Designing an antibody Fv against a bacterial high-potential iron-sulfur protein

The target, high-potential iron-sulfur protein: MTDETSRRNVLRAGLGMLAGALIPARALAQQKIAQKLVQYQEKPKGPQECDNCLHFVPPASCKMVDGKINPKGWCQLYAPKPKS

The starting Fv, with each chain numbered sequentially: VH: QVQLQQSGTELMRPGASVKISCKAFGYTFIIFGMNWMKQRPGQGLDWIGYIFPFNRDTTNNRKFKGKATLTVDRSSSTAYMELSSLTSEDSAVYYCARERPSIEDLDYWGQGTLVTVSA VL: DIVLTQSPTYLAVSLGQRATISCRASESVIDDGIVYLHWYQQKPGQPPKLLIYRADDLESGIPARFSGSGSRTDFTLTINPVETDDVATYYCQQAAGDPTTFGSGTKLEIK

The two are predicted to dock like this:
């Protein structure tokens, strides 16, 4: 029996971490999500902002969203950092 | 605001198939995974599977392999689950629920769809 | 599959007192530093509602009398003080393994 792909692996493959050997869906999956699709904004949503988000990569980028982002911005994929 | 609205009650005969819908409102449908759960009356929750609408990739619980087929219509922001070859064991409430990336919790749930299979 | 064992199955607690619900996983639910253990409340005729994610993070809109703690395999949901609105069944869920699984549930009642 073949092992099924876990939920995390499906999300990772869909967001495109493979080096650029494949074109149709995988080429799209290799790119981060466009800011418009996640409704990115340059200001916080209440206490939520990119610099306290799990996905933030200092100084001005995101693991999931394409392009330069404002540390005080926000998008729909916001998740707070773990308490540790 | 974020809402998942499921299709209504299904009264079915053994051997038939049924397709349940889950329409998403208030968020960008394709960037969040969609999960399906089964719950028999007075019982716990079984995870059926997951679909990522962006690329339509799926992961199914082996327990439901061949029973449940997960699809999406991205243009209508709607997820579907089809149950085939129905038996009385398929009588349950079925839920869709949105998954947050990286957390993988289920932060918004549909209201549930009752499926009753009787001879 | 990761098995989640909840205890107790039934819990009766006086109004204003503390309720403690245990969830034990058959293997660690931590992956790459992230805890994939979540808690839900379900009232009859309603879908489950997320209470706590990643073991101890309170979901927006959930009262602060709900809290979570634990590590690796042993987790606790605490309700303090218990109110009448808390009469429900509580489920833990793990998303660390494939498939994701739920605990068998703990039914909370007021005695």
């Amino acid at each position: 029996m073949t092992d099924e792909t876990s939920r995390r692996n499906v999300l990772r493959a869909g967001l495109g971490m493979l080096a650029g050997a494949l074109i149709p869906a995988r080429a799209l999956a290799q790119q981060k999500i466009a800011q418009k699709l996640v409704q990115y904004q340059e200001k916080p949503k209440g206490p939520q902002e990119c610099d306290n988000c799990l996905h933030f990569v200092p100084p001005a980028s995101c693991k999931m969203v394409d392009g330069k982002i404002n540390p005080k911005g926000w998008c729909q994929l916001y998740a707070p950092k773990p308490k540790s | 605001q974020v809402q998942l609205q499921q299709s209504g009650t299904e009264l079915m005969r053994p051997g038939a198939s049924v397709k349940i819908s889950c329409k998403a409102f208030g968020y960008t449908f394709i960037i969040f995974g969609m999960n399906w759960m089964k719950q028999r009356p007075g019982q716990g929750l079984d995870w059926i599977g997951y679909i990522f609408p962006f690329n339509r990739d799926t992961t199914n619980n082996r327990k439901f392999k061949g029973k449940a087929t997960l699809t999406v219509d991205r243009s209508s922001s709607t997820a579907y689950m089809e149950l085939s070859s129905l038996t009385s064991e398929d009588s349950a409430v079925y839920y869709c629920a949105r998954e947050r990336p990286s957390i993988e919790d289920l932060d918004y749930w549909g209201q549930g769809t009752l499926v009753t299979v009787s001879a | 599959d990761i098995v989640l064992t909840q205890s107790p199955t039934y819990l009766a607690v006086s109004l204003g007192q503390r309720a403690t619900i245990s969830c034990r996983a058959s293997e660690s639910v931590i992956d790459d530093g992230i805890v994939y253990l979540h808690w839900y409340q379900q009232k009859p005729g309603q879908p489950p509602k997320l209470l706590i994610y990643r073991a101890d993070d309170l979901e927006s809109g959930i009262p602060a009398r709900f809290s979570g703690s634990g590590s690796r395999t042993d987790f606790t949901l605490t309700i303090n003080p218990v109110e009448t609105d808390d009469v429900a069944t509580y489920y833990c869920q793990q998303a660390a393994g494939d498939p994701t699984t739920f605990g068998s549930g703990t039914k909370l009642e007021i005695k």

Every structure and outcome here is a computed prediction, and no affinity has been measured.

Problem: Assume heavy-chain I31->W/light-chain D98->H is introduced. I31 rests against target V38 and L77, while D98 grazes target E4, T5 and S6. Is binding predicted to drop?

Solution: Yes, it is predicted to drop, and the starting design remains the current lead. No reliable pose emerges, so any explanation is tentative, but tryptophan may be too bulky for this hydrophobic patch.

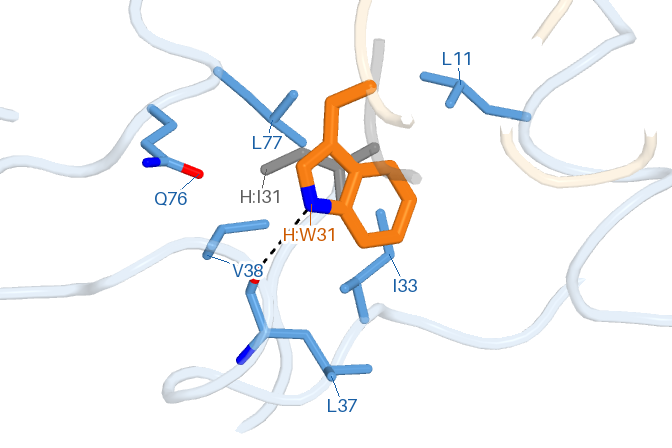
Heavy-chain I31->W near target V38 and L77, with the old side chain gray, the new one orange and target residues blue. In every panel, a dashed line is a polar contact in that particular model; the description keeps to bonds found in a majority of the models.

Problem: Heavy-chain I31 contacts target V38 and L77, and heavy-chain P101 contacts target M64 and L77. Does I31->V/P101->H do anything to binding?

Solution: Yes, it strengthens predicted binding, and this becomes the current lead. In a shifted pose, V31 adds target I33 and H101 keeps proline's partners. The nonpolar patch seems to suit valine, though either substitution could be responsible.

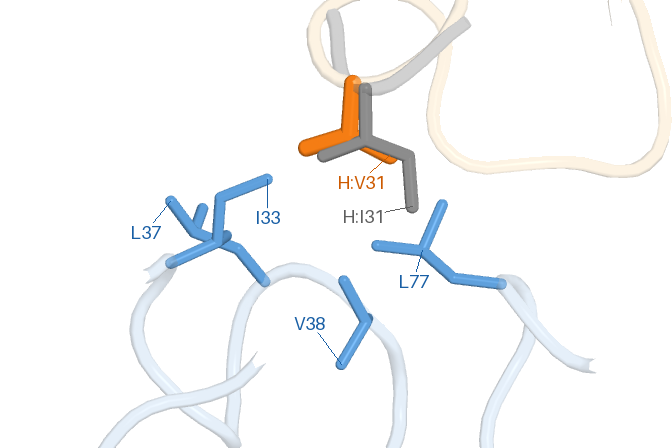
Heavy-chain I31->V among target I33, L37, V38 and L77, with the old binder laid onto the new pose.

Problem: Heavy-chain F54 brushes target L37, and heavy-chain S102 lies against target H55, hydrogen-bonding to it. What verdict would you give F54->R/S102->G?

Solution: Favourable; predicted binding goes up, and both substitutions enter the current lead. R54 hydrogen-bonds to the target Q31 backbone. G102 gives up serine's bond, but the pose shifts and heavy-chain H101 bonds to H55 through its backbone. Heavy-chain V31 gains target L37, while heavy-chain E104 loses its salt bridge to target R8. Arginine's reach and glycine's flexibility may both contribute.

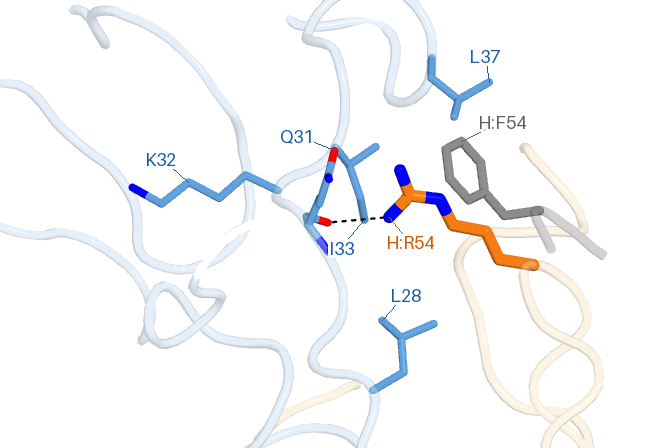
Heavy-chain F54->R near target Q31, I33 and L37.

Problem: Heavy-chain T58 skims target D3, and light-chain T100 skims target R7. Rate T58->I/T100->S: helps, hurts, or neutral?

Solution: Neutral in the prediction, so the current lead stands. I58 finds no lasting partner and S100 still only skims R7. The pose shifts and heavy-chain F52 meets target V10, without evident benefit.

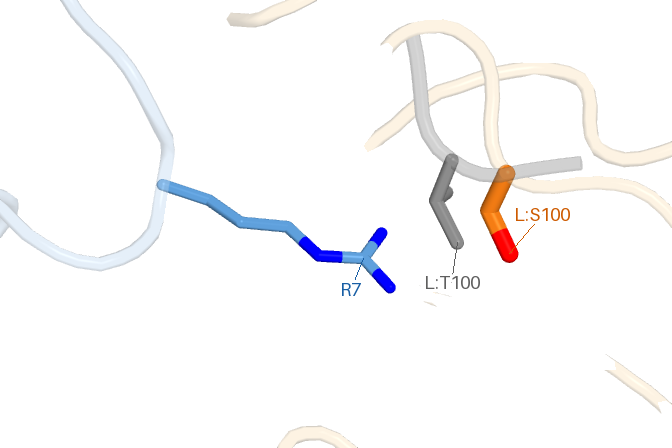
Light-chain T100->S beside target R7.

Problem: Suppose we make heavy-chain F52->N/D57->Y, where F52 lightly touches target Q30 and D57 lightly touches target R26. Is binding expected to fall?

Solution: No, it is predicted to stay about level, and neither substitution is kept. Neither new residue holds a contact, and the shifted pose separates heavy-chain I30 and V31 from target L37. The old side chains probably contributed little.

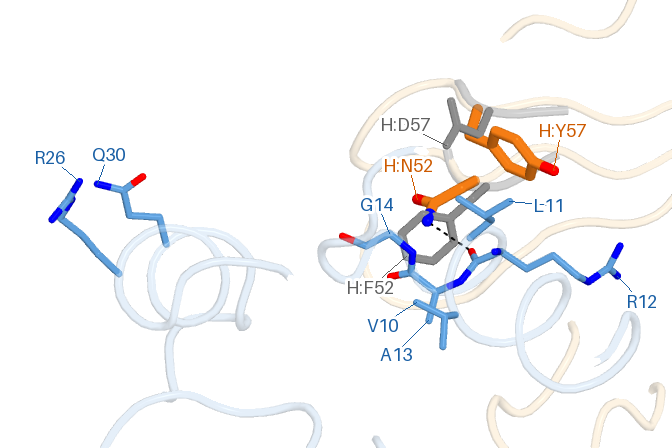
Heavy-chain F52->N/D57->Y, shown with target V10, R26 and Q30.

Problem: Heavy-chain T28 sits against target L37 and hydrogen-bonds to its backbone and to target Q76. Light-chain I34 grazes target L54. Does T28->L/I34->L affect binding at all?

Solution: Yes, it sharply weakens predicted binding and is discarded. L28 touches target L37 and V38, but only its backbone bond to Q76 survives. L34 meets target P82, and heavy-chain I30 and V31 lose L37 as the pose moves. Losing threonine's hydroxyl is a plausible cause, uncompensated by new contacts with target R7 and R8, although L34 may share the blame.

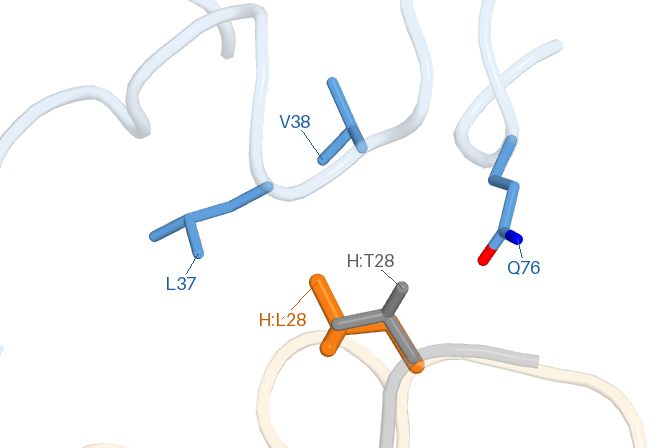
Heavy-chain T28->L beside target L37, V38 and Q76.

Problem: Heavy-chain Y50 leans on target R7, and light-chain D57 forms a salt bridge with target K83. What is your verdict on Y50->M/D57->N?

Solution: Neutral; predicted binding is about flat, and the current lead is unchanged. M50 keeps R7 and adds target V10 and L11, while uncharged N57 forfeits the bridge. The shifted pose gains contacts at target G14 and L15 but loses some at M64, K81 and P82, so gains and losses may cancel.

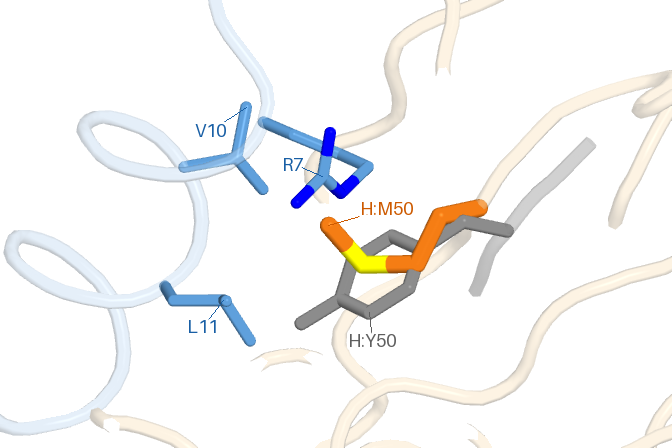
Heavy-chain Y50->M with target R7, V10 and L11.

Problem: Heavy-chain R100 brushes target Y78 and P80. Light-chain R54 hydrogen-bonds to the backbone of target P80 and K81 and rests on P82. Does R100->L/R54->G help, hurt, or do neither?

Solution: It hurts predicted binding badly and is dropped. There is no trustworthy pose to inspect. Glycine cannot replace arginine's hydrogen bonds or packing, which makes it the likelier culprit, but R100->L is not cleared.

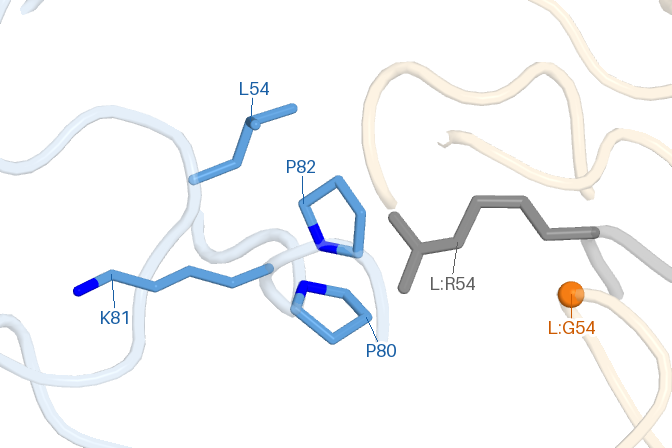
Light-chain R54->G near target P80, K81 and P82.

Problem: Heavy-chain Y50 contacts target R7, and light-chain Y36 contacts target R8. With Y50->Q/Y36->W, is binding predicted to drop?

Solution: No, it is predicted to hold roughly steady, and the current lead stays. Both replacements keep their arginine partners, and in the shifted pose heavy-chain E104 regains its bridge to R8. Position 50 apparently needs no aromatic ring.

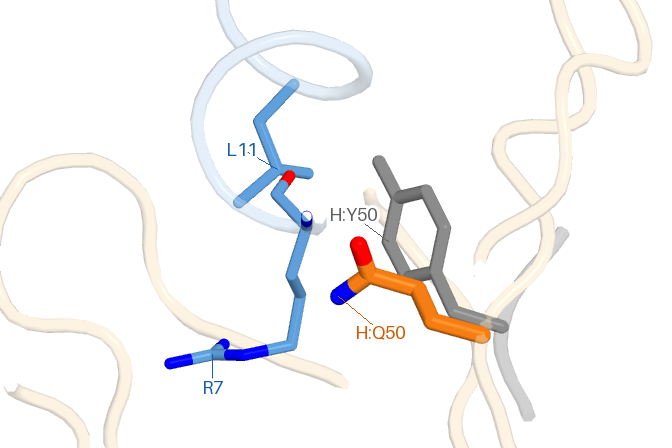
Heavy-chain Y50->Q near target R7 and L11.

Problem: Heavy-chain D57 skims target R26, and heavy-chain E104 has no stable partner in the current lead. Does D57->E/E104->R change binding?

Solution: Not really; the prediction is neutral and the pair is set aside. E57 just reaches target T5 and V10. R104 puts positive charge near target R8, yet no net penalty appears, perhaps because long side chains can spread their charges apart.

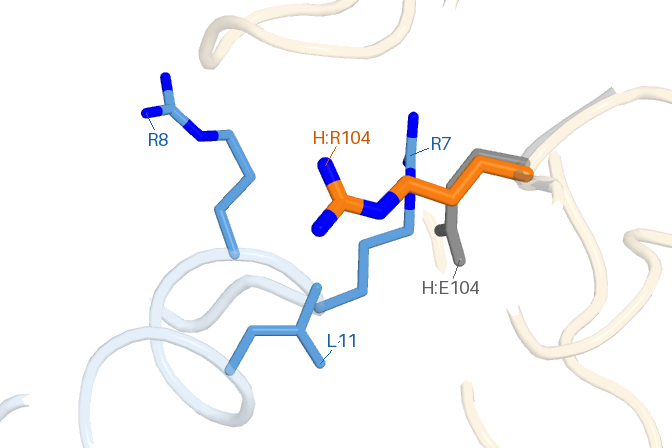
Heavy-chain E104->R near target R7, R8 and L11.

Problem: Heavy-chain V31 nestles among target I33, L37, V38 and L77, while heavy-chain E104 lacks a steady contact. How would you judge V31->I/E104->R?

Solution: Neutral; computed binding hardly moves, so V31 and E104 stay. I31 keeps valine's partners and adds target Q76, and R104 lies against target R8 despite their like charges. Either branched aliphatic residue seems to fit at 31, hinting that the second trial's gain owed more to heavy-chain H101.

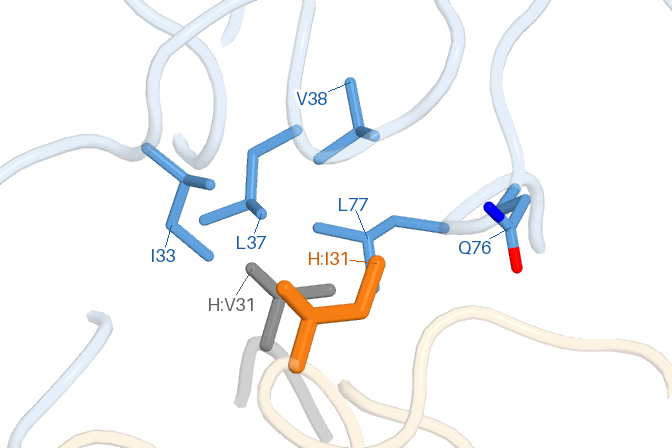
Heavy-chain V31->I among target I33, L37, V38, Q76 and L77.

Problem: Heavy-chain T58 grazes target D3, and light-chain Q93 makes no lasting target contact. Rate T58->R/Q93->E: helpful, harmful, or neutral?

Solution: Neutral by prediction, and not carried forward. R58 forms backbone-to-backbone hydrogen bonds with target D3 and T5, light-chain T100 bonds to target R7, and E93 stays unengaged. The contacts do not explain why these extra bonds bring no gain.

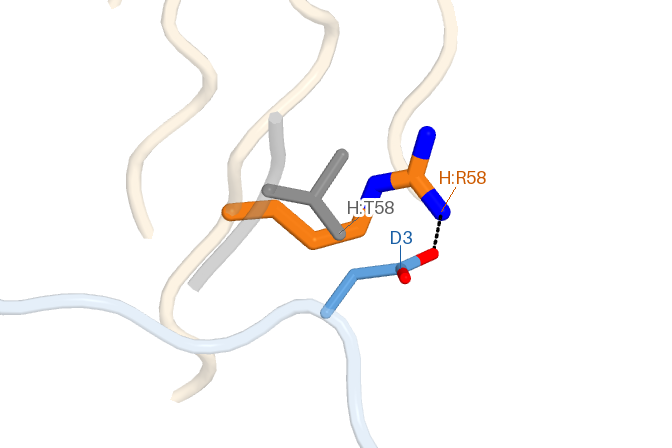
Heavy-chain T58->R beside target D3.

Problem: Assume heavy-chain F52->Y/T58->I is introduced, where F52 brushes target Q30 and T58 brushes target D3. Is binding predicted to weaken?

Solution: No, it is predicted to rise, and this becomes the current lead. The pose shifts and Y52 settles against target V10, while I58 has no steady partner. The earlier neutral trial containing I58 points toward tyrosine, without isolating it. F52 also reached V10 in that trial, so this contact alone does not explain the gain.

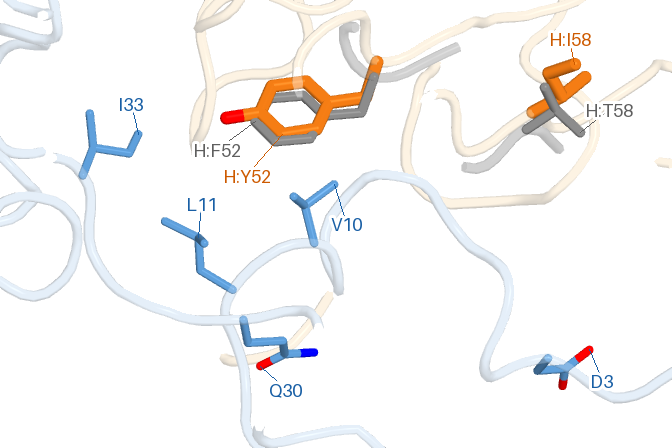
Heavy-chain F52->Y/T58->I with target D3, V10 and Q30.

Problem: Heavy-chain E104 now forms a salt bridge with target R7 and lies against R8. Light-chain E59 has no stable target contact. Does E104->R/E59->Q do anything to binding?

Solution: Not really; predicted binding is about the same, and the current lead holds. In a shifted pose, R104 loses the bridge but still touches R8, and Q59 remains unengaged. That bridge appears dispensable.

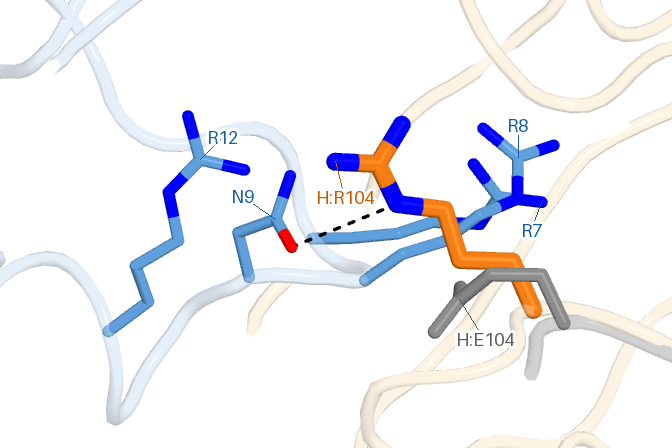
Heavy-chain E104->R near target R7, R8 and R12.

Problem: Start again from heavy-chain E104, touching target R7 and R8, and light-chain G97, which has no steady partner. What verdict does E104->R/G97->Q deserve?

Solution: Neutral; modelled binding stays about flat, and neither is adopted. R104 hydrogen-bonds to the R8 backbone but approaches positively charged target R12, while Q97 holds no contact. The pose shifts and light-chain D98 bridges to R8, possibly offsetting the repulsion.

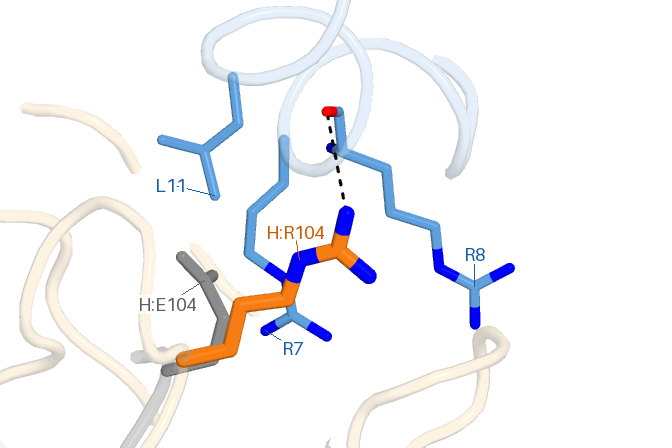
Heavy-chain E104->R with target R7, R8 and L11.

Problem: Heavy-chain V31 contacts target I33, V38 and L77, and light-chain Y36 rests on target R8. Rate V31->Y/Y36->F: helps, hurts, or neutral?

Solution: It hurts, with a large predicted loss, and the current lead is retained. F36 keeps R8. Y31 touches target I33, L37 and V38 but loses L77, and heavy-chain T28 loses its packing against L37. As with tryptophan, a large ring may crowd this patch, though losing the Y36 hydroxyl could also matter.

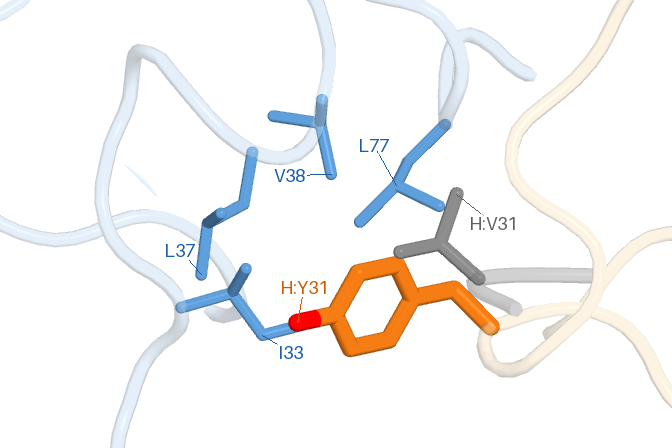
Heavy-chain V31->Y among target I33, L37, V38 and L77.

The best design is the lead from the thirteenth trial, carrying heavy-chain I31->V/F52->Y/F54->R/T58->I/P101->H/S102->G and the original light chain. It has a confidently modelled interface and is predicted to bind far better than the start.

Its sequence: VH: QVQLQQSGTELMRPGASVKISCKAFGYTFIVFGMNWMKQRPGQGLDWIGYIYPRNRDITNNRKFKGKATLTVDRSSSTAYMELSSLTSEDSAVYYCARERHGIEDLDYWGQGTLVTVSA VL: DIVLTQSPTYLAVSLGQRATISCRASESVIDDGIVYLHWYQQKPGQPPKLLIYRADDLESGIPARFSGSGSRTDFTLTINPVETDDVATYYCQQAAGDPTTFGSGTKLEIK

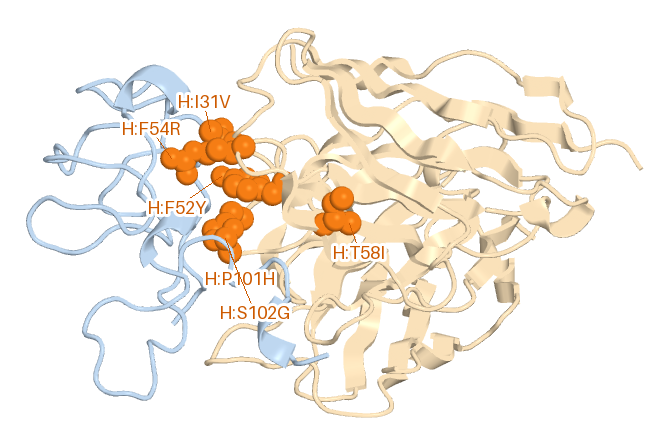
The final complex, with the target pale blue, the binder pale orange and side chains that differ from the start as orange spheres.

What does this target want? Since substitutions came in pairs, individual preferences remain inferences. Around target I33, L37, V38, Q76 and L77, the predictions favor a small hydrogen-bonding residue at heavy-chain 28 and valine or isoleucine at 31, flanked by hydrophobic I30 and F32. They also favor heavy-chain Y52 against target V10, R54 reaching the target Q31 backbone, and H101 with G102 beside target H55 and M64.

At target P80 to P82, they favor keeping light-chain R54 to bond with the backbone. Target R7 and R8 meet acidic heavy-chain E99 and light-chain D31, neither tested, along with aromatic light-chain Y36, while heavy-chain 50, 57 and 104 tolerate change. The substitutions to avoid are those seen in the predicted losses, above all large aromatics at heavy-chain 31, leucine at heavy-chain 28 and glycine at light-chain 54.